Designing an antibody Fv against a bacterial Ig-like domain-containing protein

The target is a bacterial Ig-like domain-containing protein from Pseudonocardiales bacterium, possibly one domain of it: MIQVPLPFGLGGFAISVANVSPTNAAGTVQFKDNGTNIDGPVRVFGGVAVGPFTTLRAGQHSVTAVFTPSDPTKFKSSTSNTVTFRF

The starting Fv, numbered sequentially along each chain, is: VH: EVQLVESGGDLVKPGGSLKLSCAASGFTFDDYVMSWVRQTPDKRLEWVATILGDGSSTYYPDTVKGRFTISRDNAKNTLYLQMSSLKSEDTAMYYCTRGSGYVAVRGSSYYYWGQGTSVTVSS VL: NIMMTQSPSSLAVSAGEKVTMNCKSSQSLLLFGGLINALAWYQQKPGQSPKLLIYWASIQFSGVPDRFTGSGSGTDFTLTISSVQTEDLAVYYCHQSLNPNRPTFGGGTKLEIK

This is the structural model for those sequences.
């Protein structure tokens, strides 16, 4: 997670990164801010999913990532730990 | 799924007025900067207007400043473009776009686009 | 305003070929001490609206196939399609957002498949 505050309490911007194990697990990751989706799901490449650059309003943010496998018979879905920060 | 659906495009005479709408769904509307971008008949793209997520600031190029007003109704998840004093050079397909987040910063892009609504300004 | 010039205006290639197209800005698009460039690429297929492909000159947007890559820095930028597919028939636009209150687009490059 990369977070940069904007001046004068205008919020900040963030880049979300999720690691998925094992690294061959194909699927998508949905990033969430305070339980609400940040855009749509992103594909996993080599065990990594990178969310799009986004700007967030001022206040507290709790970010999570939800992995959904392409083949649920081979891999289970999962949810990341919560990353909490304030802008 | 992010969806943006424009409406209100029409044939109007020079000097006329028209109000475009964009119905938004699939995201928290008031968290996002919205813009209008138009495509003229020669296929060139031109930015028309931008409004911040809370509606607090609006921005326009000189080509439309004073004639066009962008607005939003966050309770209805709807973006608007009020156009007045229309000219033939305003003839275009008008696209509703959603930005990268709450404000537009250096390096921001138009992440999602609607299907467009056609405006023709002709005698 | 920053002028954006794309070349060529059109090109035709066979499926499977590598394609490059160029975008030049009248001013540098470098941001944050040169870490990123304020440049995006959009694809517009016939009868469709534009779709974002690349932002910050080189970062693929969500759902974009791996064959699309962006490169370049400062004033000179390139979109590359490593193995063109028939569905890549489109006009490709570059877009600068160095000042978000004054963004501009290039004139487009039309890609045709022979």
């Amino acid at each position: 997670m990369i977070q940069v505050p904007l001046p004068f309490g205008l919020g900040g911007f963030a880049i979300s990164v999720a690691n998925v194990s094992p690294t061959n697990a194909a699927g998508t990751v949905q990033f969430k801010d305070n339980g609400t989706n940040i855009d749509g799901p992103v594909r996993v490449f080599g065990g990594v999913a990178v969310g799009p650059f986004t700007t967030l309003r001022a206040g507290q943010h709790s970010v999570t990532a939800v992995f959904t496998p392409s083949d649920p018979t081979k891999f289970k879905s999962s949810t990341s730990n919560t990353v909490t920060f304030r802008f | 799924e992010v969806q943006l659906v424009e409406s209100g495009g029409d044939l109007v005479k020079p000097g006329g007025s028209l109000k475009l709408s964009c119905a938004a769904s699939g995201f928290t509307f008031d968290d996002y900067v919205m813009s209008w971008v138009r495509q003229t008949p020669d296929k060139r793209l031109e930015w028309v207007a931008t409004i911040l997520g809370d509606g607090s600031s609006t921005y326009y190029p000189d080509t439309v400043k004073g004639r066009f007003t962008i607005s939003r109704d966050n309770a209805k998840n709807t973006l608007y473009l009020q156009m007045s004093s229309l000219k033939s050079e305003d003839t275009a397909m008008y696209y509703c776009t959603r930005g990268s987040g709450y404000v537009a910063v250096r390096g921001s892009s138009y992440y999602y686009w609607g299907q467009g609504t056609s405006v023709t300004v002709s005698s | 305003n920053i002028m954006m010039t794309q070349s060529p205006s059109s090109l035709a290639v066979s499926a499977g070929e590598k394609v490059t197209m160029n975008c030049k800005s009248s001013q540098s698009l470098l941001l944050f001490g040169g870490l990123i460039n304020a440049l995006a690429w959009y694809q517009q297929k016939p009868g469709q609206s534009p779709k974002l492909l690349i932002y910050w000159a080189s970062i693929q947007f969500s759902g974009v196939p791996d064959r699309f890559t962006g490169s370049g820095s400062g004033t000179d930028f390139t979109l590359t399609i490593s193995s063109v597919q028939t569905e890549d028939l489109a006009v490709y636009y570059c877009h600068q957002s160095l000042n978000p209150n004054r963004p501009t687009f290039g004139g487009g490059t039309k890609l045709e498949i022979k």

All structures and binding effects here are computed predictions, not laboratory measurements.

1. Problem: What does heavy S100L, in CDR-H3, do to the starting design? Solution: It is predicted to be damaging. Heavy S100 makes backbone hydrogen bonds with target T54 and T55, and with leucine the complex cannot be modelled reliably. A bulky side chain may fit poorly where the backbones run so close. The start remains the running best.

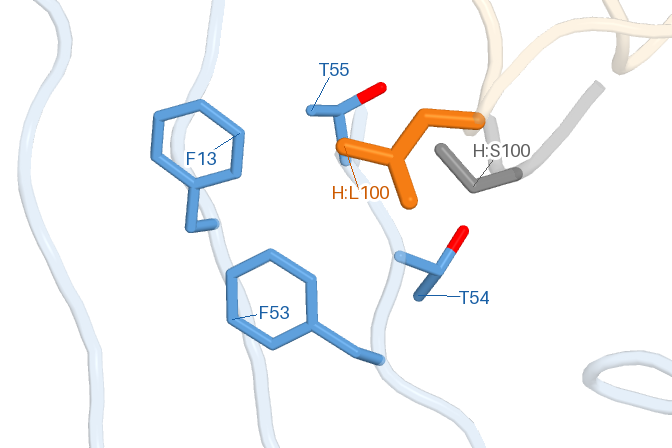
Heavy S100L is shown with the old side chain gray, the new one orange, and target F13, F53, T54 and T55 blue. In every panel, a dashed line is a polar contact in that particular model; the discussion ignores those that don't recur across predictions.

2. Problem: How do heavy D31S, in CDR-H1, and heavy S100G fare together? Solution: The pair is predicted to be harmful and is dropped. No dependable binding arrangement emerges. Serine lacks the charge for heavy D31's salt bridge to target R57, and glycine may loosen the backbone that pairs with target T55. Either edit could be responsible.

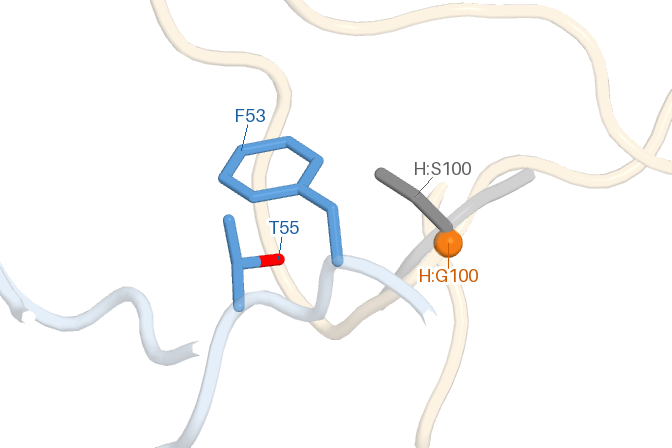
Heavy S100G is shown beside target F53 and T55.

3. Problem: What follows from light S62W, in CDR-L2? Solution: This edit is predicted to be highly advantageous and gives the new running best. Serine hydrogen-bonds to the backbone of target P41, whereas tryptophan lies across target D39, G40 and P41. Heavy S100 also gains contact with target F53. The glycine and proline probably offer an exposed surface that a broad ring covers well.

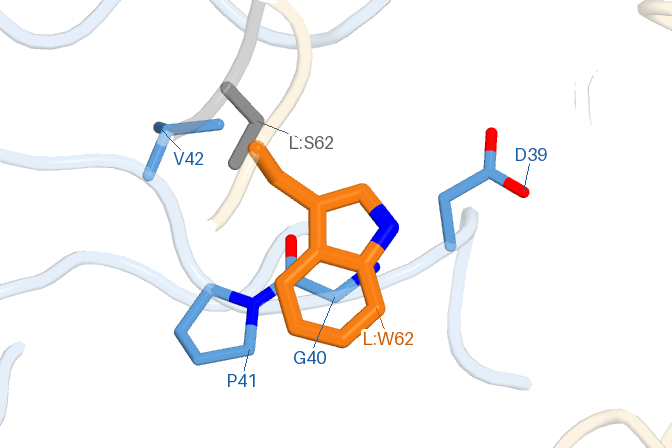
Light S62W is shown with target D39, G40, P41 and V42.

4. Problem: What happens with heavy V103R, in CDR-H3, plus light W56M, in CDR-L2? Solution: The combination is predicted to be damaging, so the running best stands. Arginine keeps the backbone hydrogen bond to target T55 but loses valine's packing there. Methionine retains tryptophan's contact with target F53 but not I15, and heavy V105 leaves target L6. Reduced nonpolar contact may contribute, though neither edit is isolated.

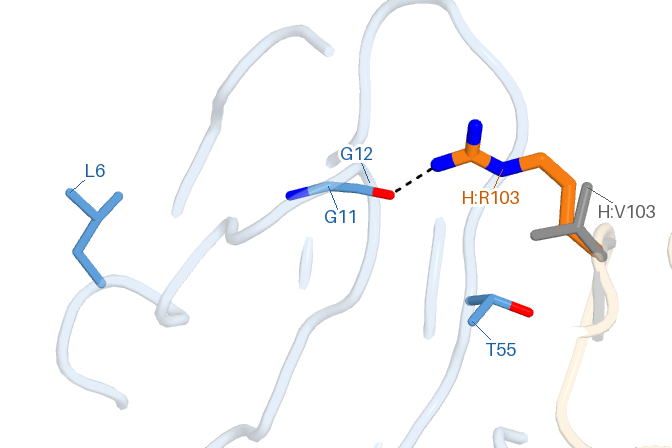
Heavy V103R is shown near target L6, G11, G12 and T55.

5. Problem: How does light W56M fare alongside light I36M, in CDR-L1? Solution: Together they are predicted to be helpful, and both join the running best. Light M36 reaches target F53, where isoleucine has no lasting contact, and light M56 trades target I15 for F13 while keeping F53. Heavy G101 and Y102 gain hydrogen bonds to target T55 and R57, respectively. Heavy V105 shifts from target L6 and F53 to F13, and heavy S100 leaves F53. The flexible methionines may fit well around the two target rings, but the credit belongs to the pair.

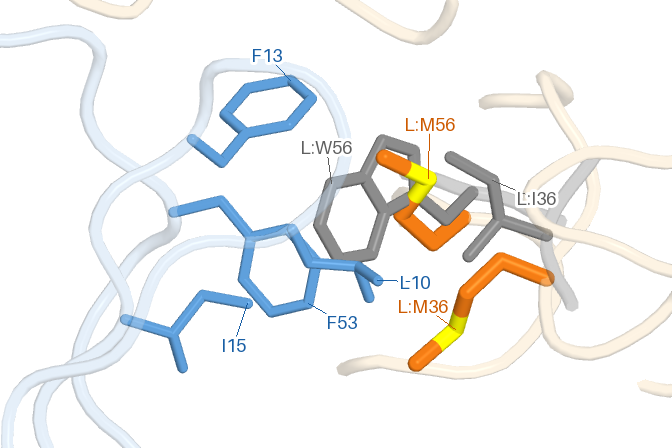
Light W56M and I36M are shown with target L10, F13, I15 and F53.

6. Problem: What is the effect of light N99R, in CDR-L3? Solution: It is predicted to be tolerated, with essentially no change, and is not carried forward. Neither side chain engages the target consistently, which probably explains why the added charge matters little.

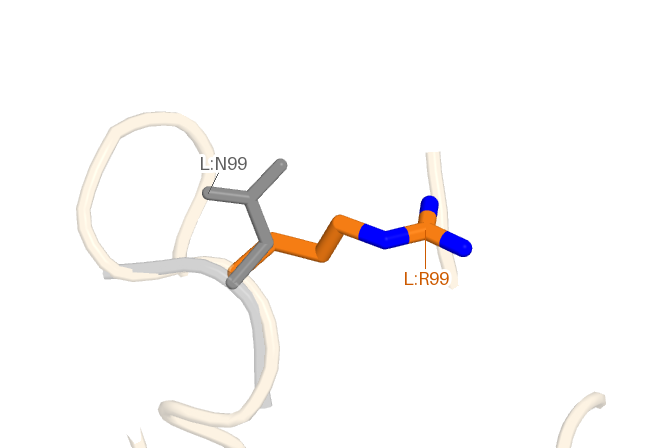
Light N99R is shown with no target residue close enough to draw.

7. Problem: What comes of heavy R98F and S100D, in CDR-H3, with light L35S, in CDR-L1? Solution: This design is predicted to be very harmful and is set aside. Its placement on the target is uncertain. Phenylalanine cannot replace heavy R98's salt bridge with target D39, and aspartate puts a charge where heavy S100 pairs with the backbone of target T55. Light L35 only grazes target L10, so the heavy edits seem the likelier causes.

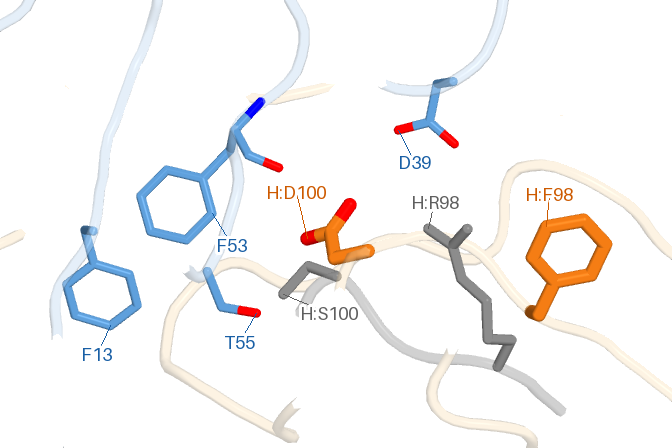
Heavy S100D and R98F are shown with target F13, D39, F53 and T55.

8. Problem: How does the running best respond to heavy G107T, in CDR-H3, and light Y55M, in the framework? Solution: The edits are predicted to be severely damaging, and neither is kept. Light Y55 rests against target F53 and hydrogen-bonds to its backbone, a double role that methionine is ill suited to fill. Heavy G107 just brushes target F13, where threonine might cause crowding. The new contacts cannot be established.

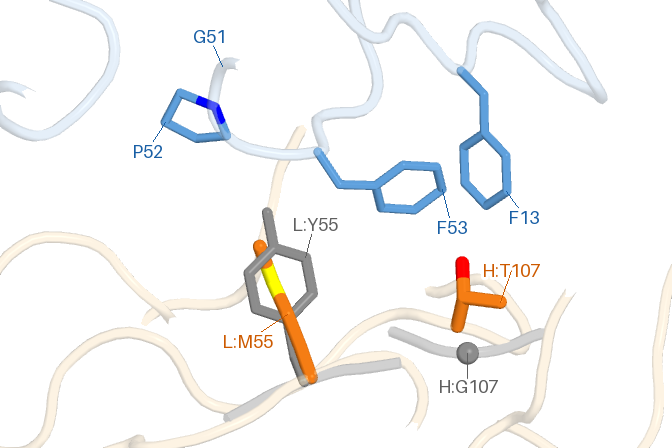
Light Y55M and heavy G107T are shown with target F13, G51, P52 and F53.

9. Problem: What do heavy V103S and light W62F do together? Solution: They are predicted to be strongly harmful, leaving the running best unchanged. Serine preserves the backbone hydrogen bond to target T55 without valine's packing. Phenylalanine covers target G40 and P41 but misses D39, and heavy Y102 loses its hydrogen bond to target R57. The smaller ring may cover too little, although its share of the loss is unknown.

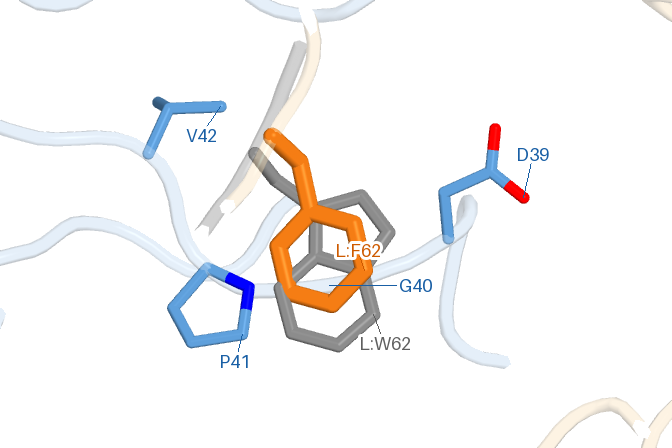
Light W62F is shown against target D39, G40, P41 and V42.

10. Problem: What results from heavy G101D and Y112R, in CDR-H3, with light Y55T? Solution: The trio is predicted to be highly damaging and is discarded. It yields no trustworthy complex. In the running best, heavy G101 hydrogen-bonds to target T55, heavy Y112 both bonds to and rests on target D39, and light Y55 holds target F53. Removing two aromatic rings while adding charge beside the target strand could disturb all three sites.

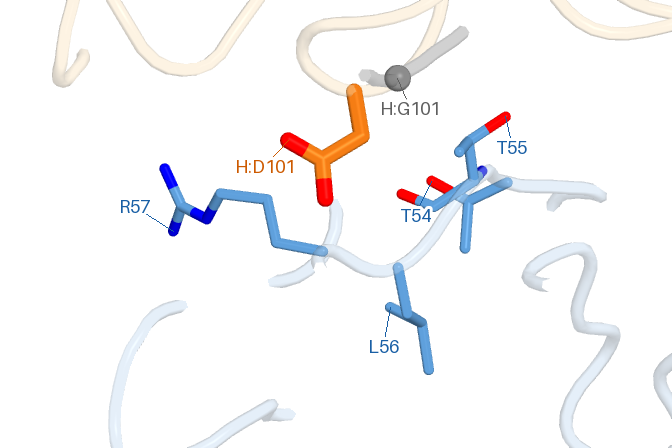
Heavy G101D is shown beside target T54, T55, L56 and R57.

11. Problem: What does heavy V103Q do alone? Solution: Glutamine is predicted to be very harmful here, so valine stays. The backbone hydrogen bond to target T55 survives, the packing against T55 disappears, and light D66 gains contact with target F45. Glutamine may offer nothing in return for the lost packing, but these modest changes do not explain so large an effect.

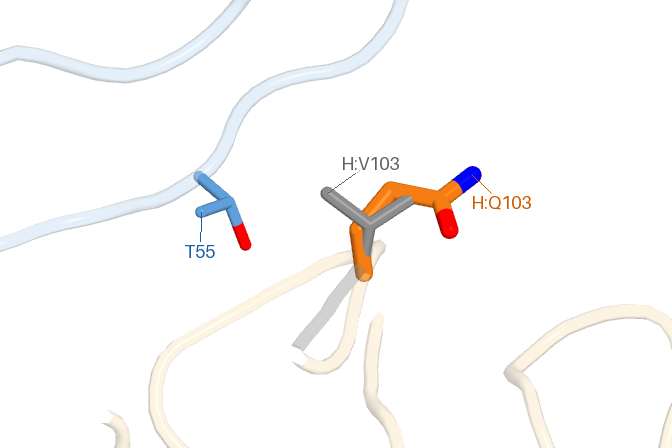
Heavy V103Q is shown next to target T55.

12. Problem: How do heavy G101Q, V105P and Y112W, all in CDR-H3, work out? Solution: Collectively they are predicted to be severely damaging, and none is retained. The original residues contact target T55 (heavy G101), F13 and T55 (heavy V105), and D39 (heavy Y112), while their replacements cannot be placed with any certainty. Proline and the loss of glycine may reshape the loop, and tryptophan lacks tyrosine's hydroxyl.

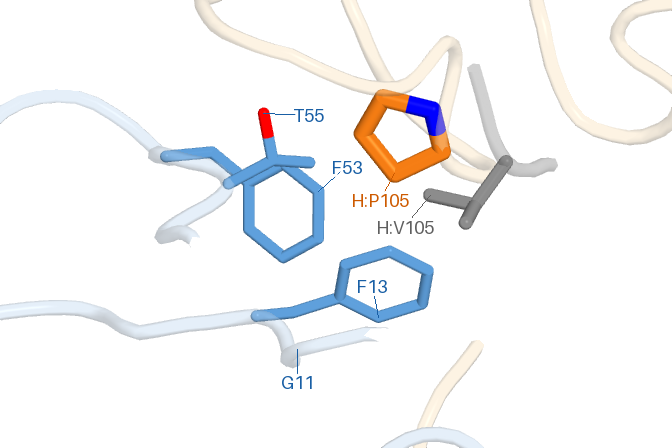
Heavy V105P is shown with target G11, F13, F53 and T55.

13. Problem: What happens when heavy V103R accompanies heavy L52Y, in CDR-H2, and light L30K, in CDR-L1? Solution: The set is predicted to be advantageous, and all three enter the running best. Heavy 52 and light 30 make no persistent target contact before or after. Arginine keeps the backbone hydrogen bond to target T55 but gives up the packing. Heavy Y102 loses its hydrogen bond to target R57, and light F32 leaves target F13. The contacts do not explain the gain, and comparison with design 4 suggests that the edits accompanying arginine matter.

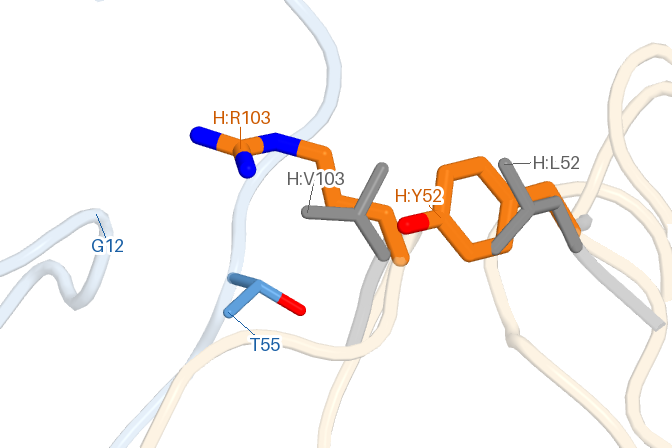
Heavy V103R and L52Y are shown with target G12 and T55.

14. Problem: What is the outcome of heavy G101L with heavy Y111I, both in CDR-H3? Solution: This pair is predicted to be strongly harmful and is not adopted. How it would sit on the target is unresolved. Leucine may crowd the spot where heavy G101 hydrogen-bonds to target T55, and an isoleucine side chain cannot reproduce heavy Y111's hydrogen bond to the backbone of target F53.

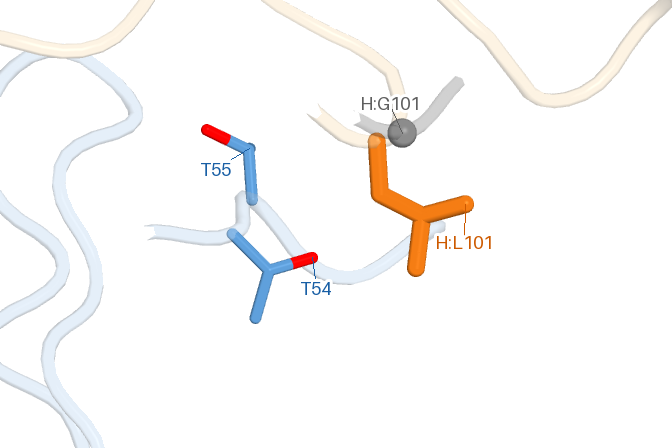
Heavy G101L is shown beside target T54 and T55.

15. Problem: What do heavy V105S and G107L do with light I59E, in CDR-L2? Solution: They are predicted to be highly damaging, and the running best stands. Heavy 105 moves from target F13 and T55 to F53, which heavy L107 and S108 now also touch. Light E59 loses isoleucine's contact with that ring, and light F32 leaves target L10. Heavy S100 and G101 lose their backbone hydrogen bonds to target T55, suggesting that the new packing pulls CDR-H3 out of alignment.

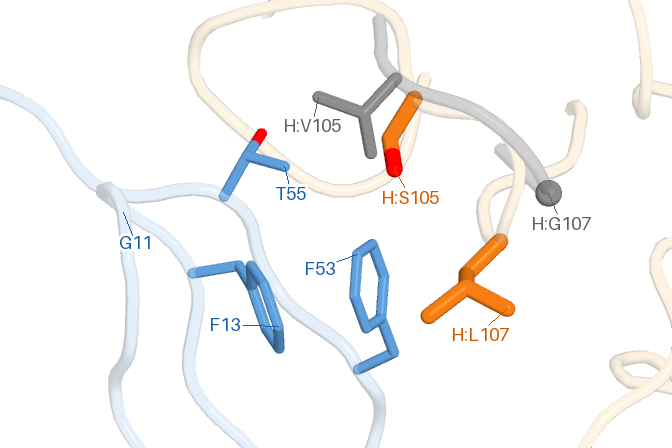
Heavy V105S and G107L are shown with target G11, F13, F53 and T55.

Design 13 is the overall best and is predicted to be far better than the start. It carries heavy L52Y and V103R with light L30K, I36M, W56M and S62W: VH: EVQLVESGGDLVKPGGSLKLSCAASGFTFDDYVMSWVRQTPDKRLEWVATIYGDGSSTYYPDTVKGRFTISRDNAKNTLYLQMSSLKSEDTAMYYCTRGSGYRAVRGSSYYYWGQGTSVTVSS VL: NIMMTQSPSSLAVSAGEKVTMNCKSSQSLKLFGGLMNALAWYQQKPGQSPKLLIYMASIQFWGVPDRFTGSGSGTDFTLTISSVQTEDLAVYYCHQSLNPNRPTFGGGTKLEIK

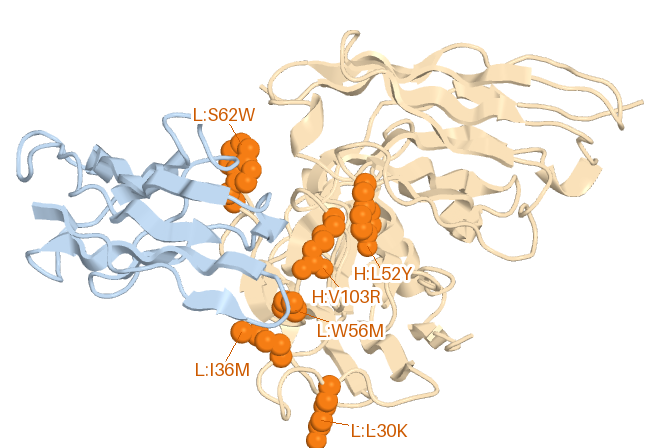
The whole final complex is shown with the target pale blue, the binder pale orange, and side chains that differ from the start as orange spheres.

The predictions favor a binder whose CDR-H3 backbone, from heavy 100 to 103, hydrogen-bonds to target T55, with serine at heavy 100 and glycine at heavy 101. Complementary charges surround this segment: heavy D30 and D31 meet target R57, heavy R98 meets target D39, and light D66 meets target R43. Tyrosines at heavy 111 and light 55 bond to the backbone of target F53, and another at heavy 112 bonds to target D39.

Around target F13 and F53, the predictions favor nonpolar side chains, supplied by heavy V105 and light M36, M56 and I59. The clearest single gain is tryptophan at light 62, spanning target D39 to P41. Heavy 103 can hold valine or, in suitable company, arginine.

Leucine at heavy 100 and glutamine at heavy 103 are each disfavored on their own. Combined edits also argue, less directly, against enlarging heavy G101 or G107, replacing the hydrogen-bonding tyrosines, removing salt bridges, or shrinking light W62.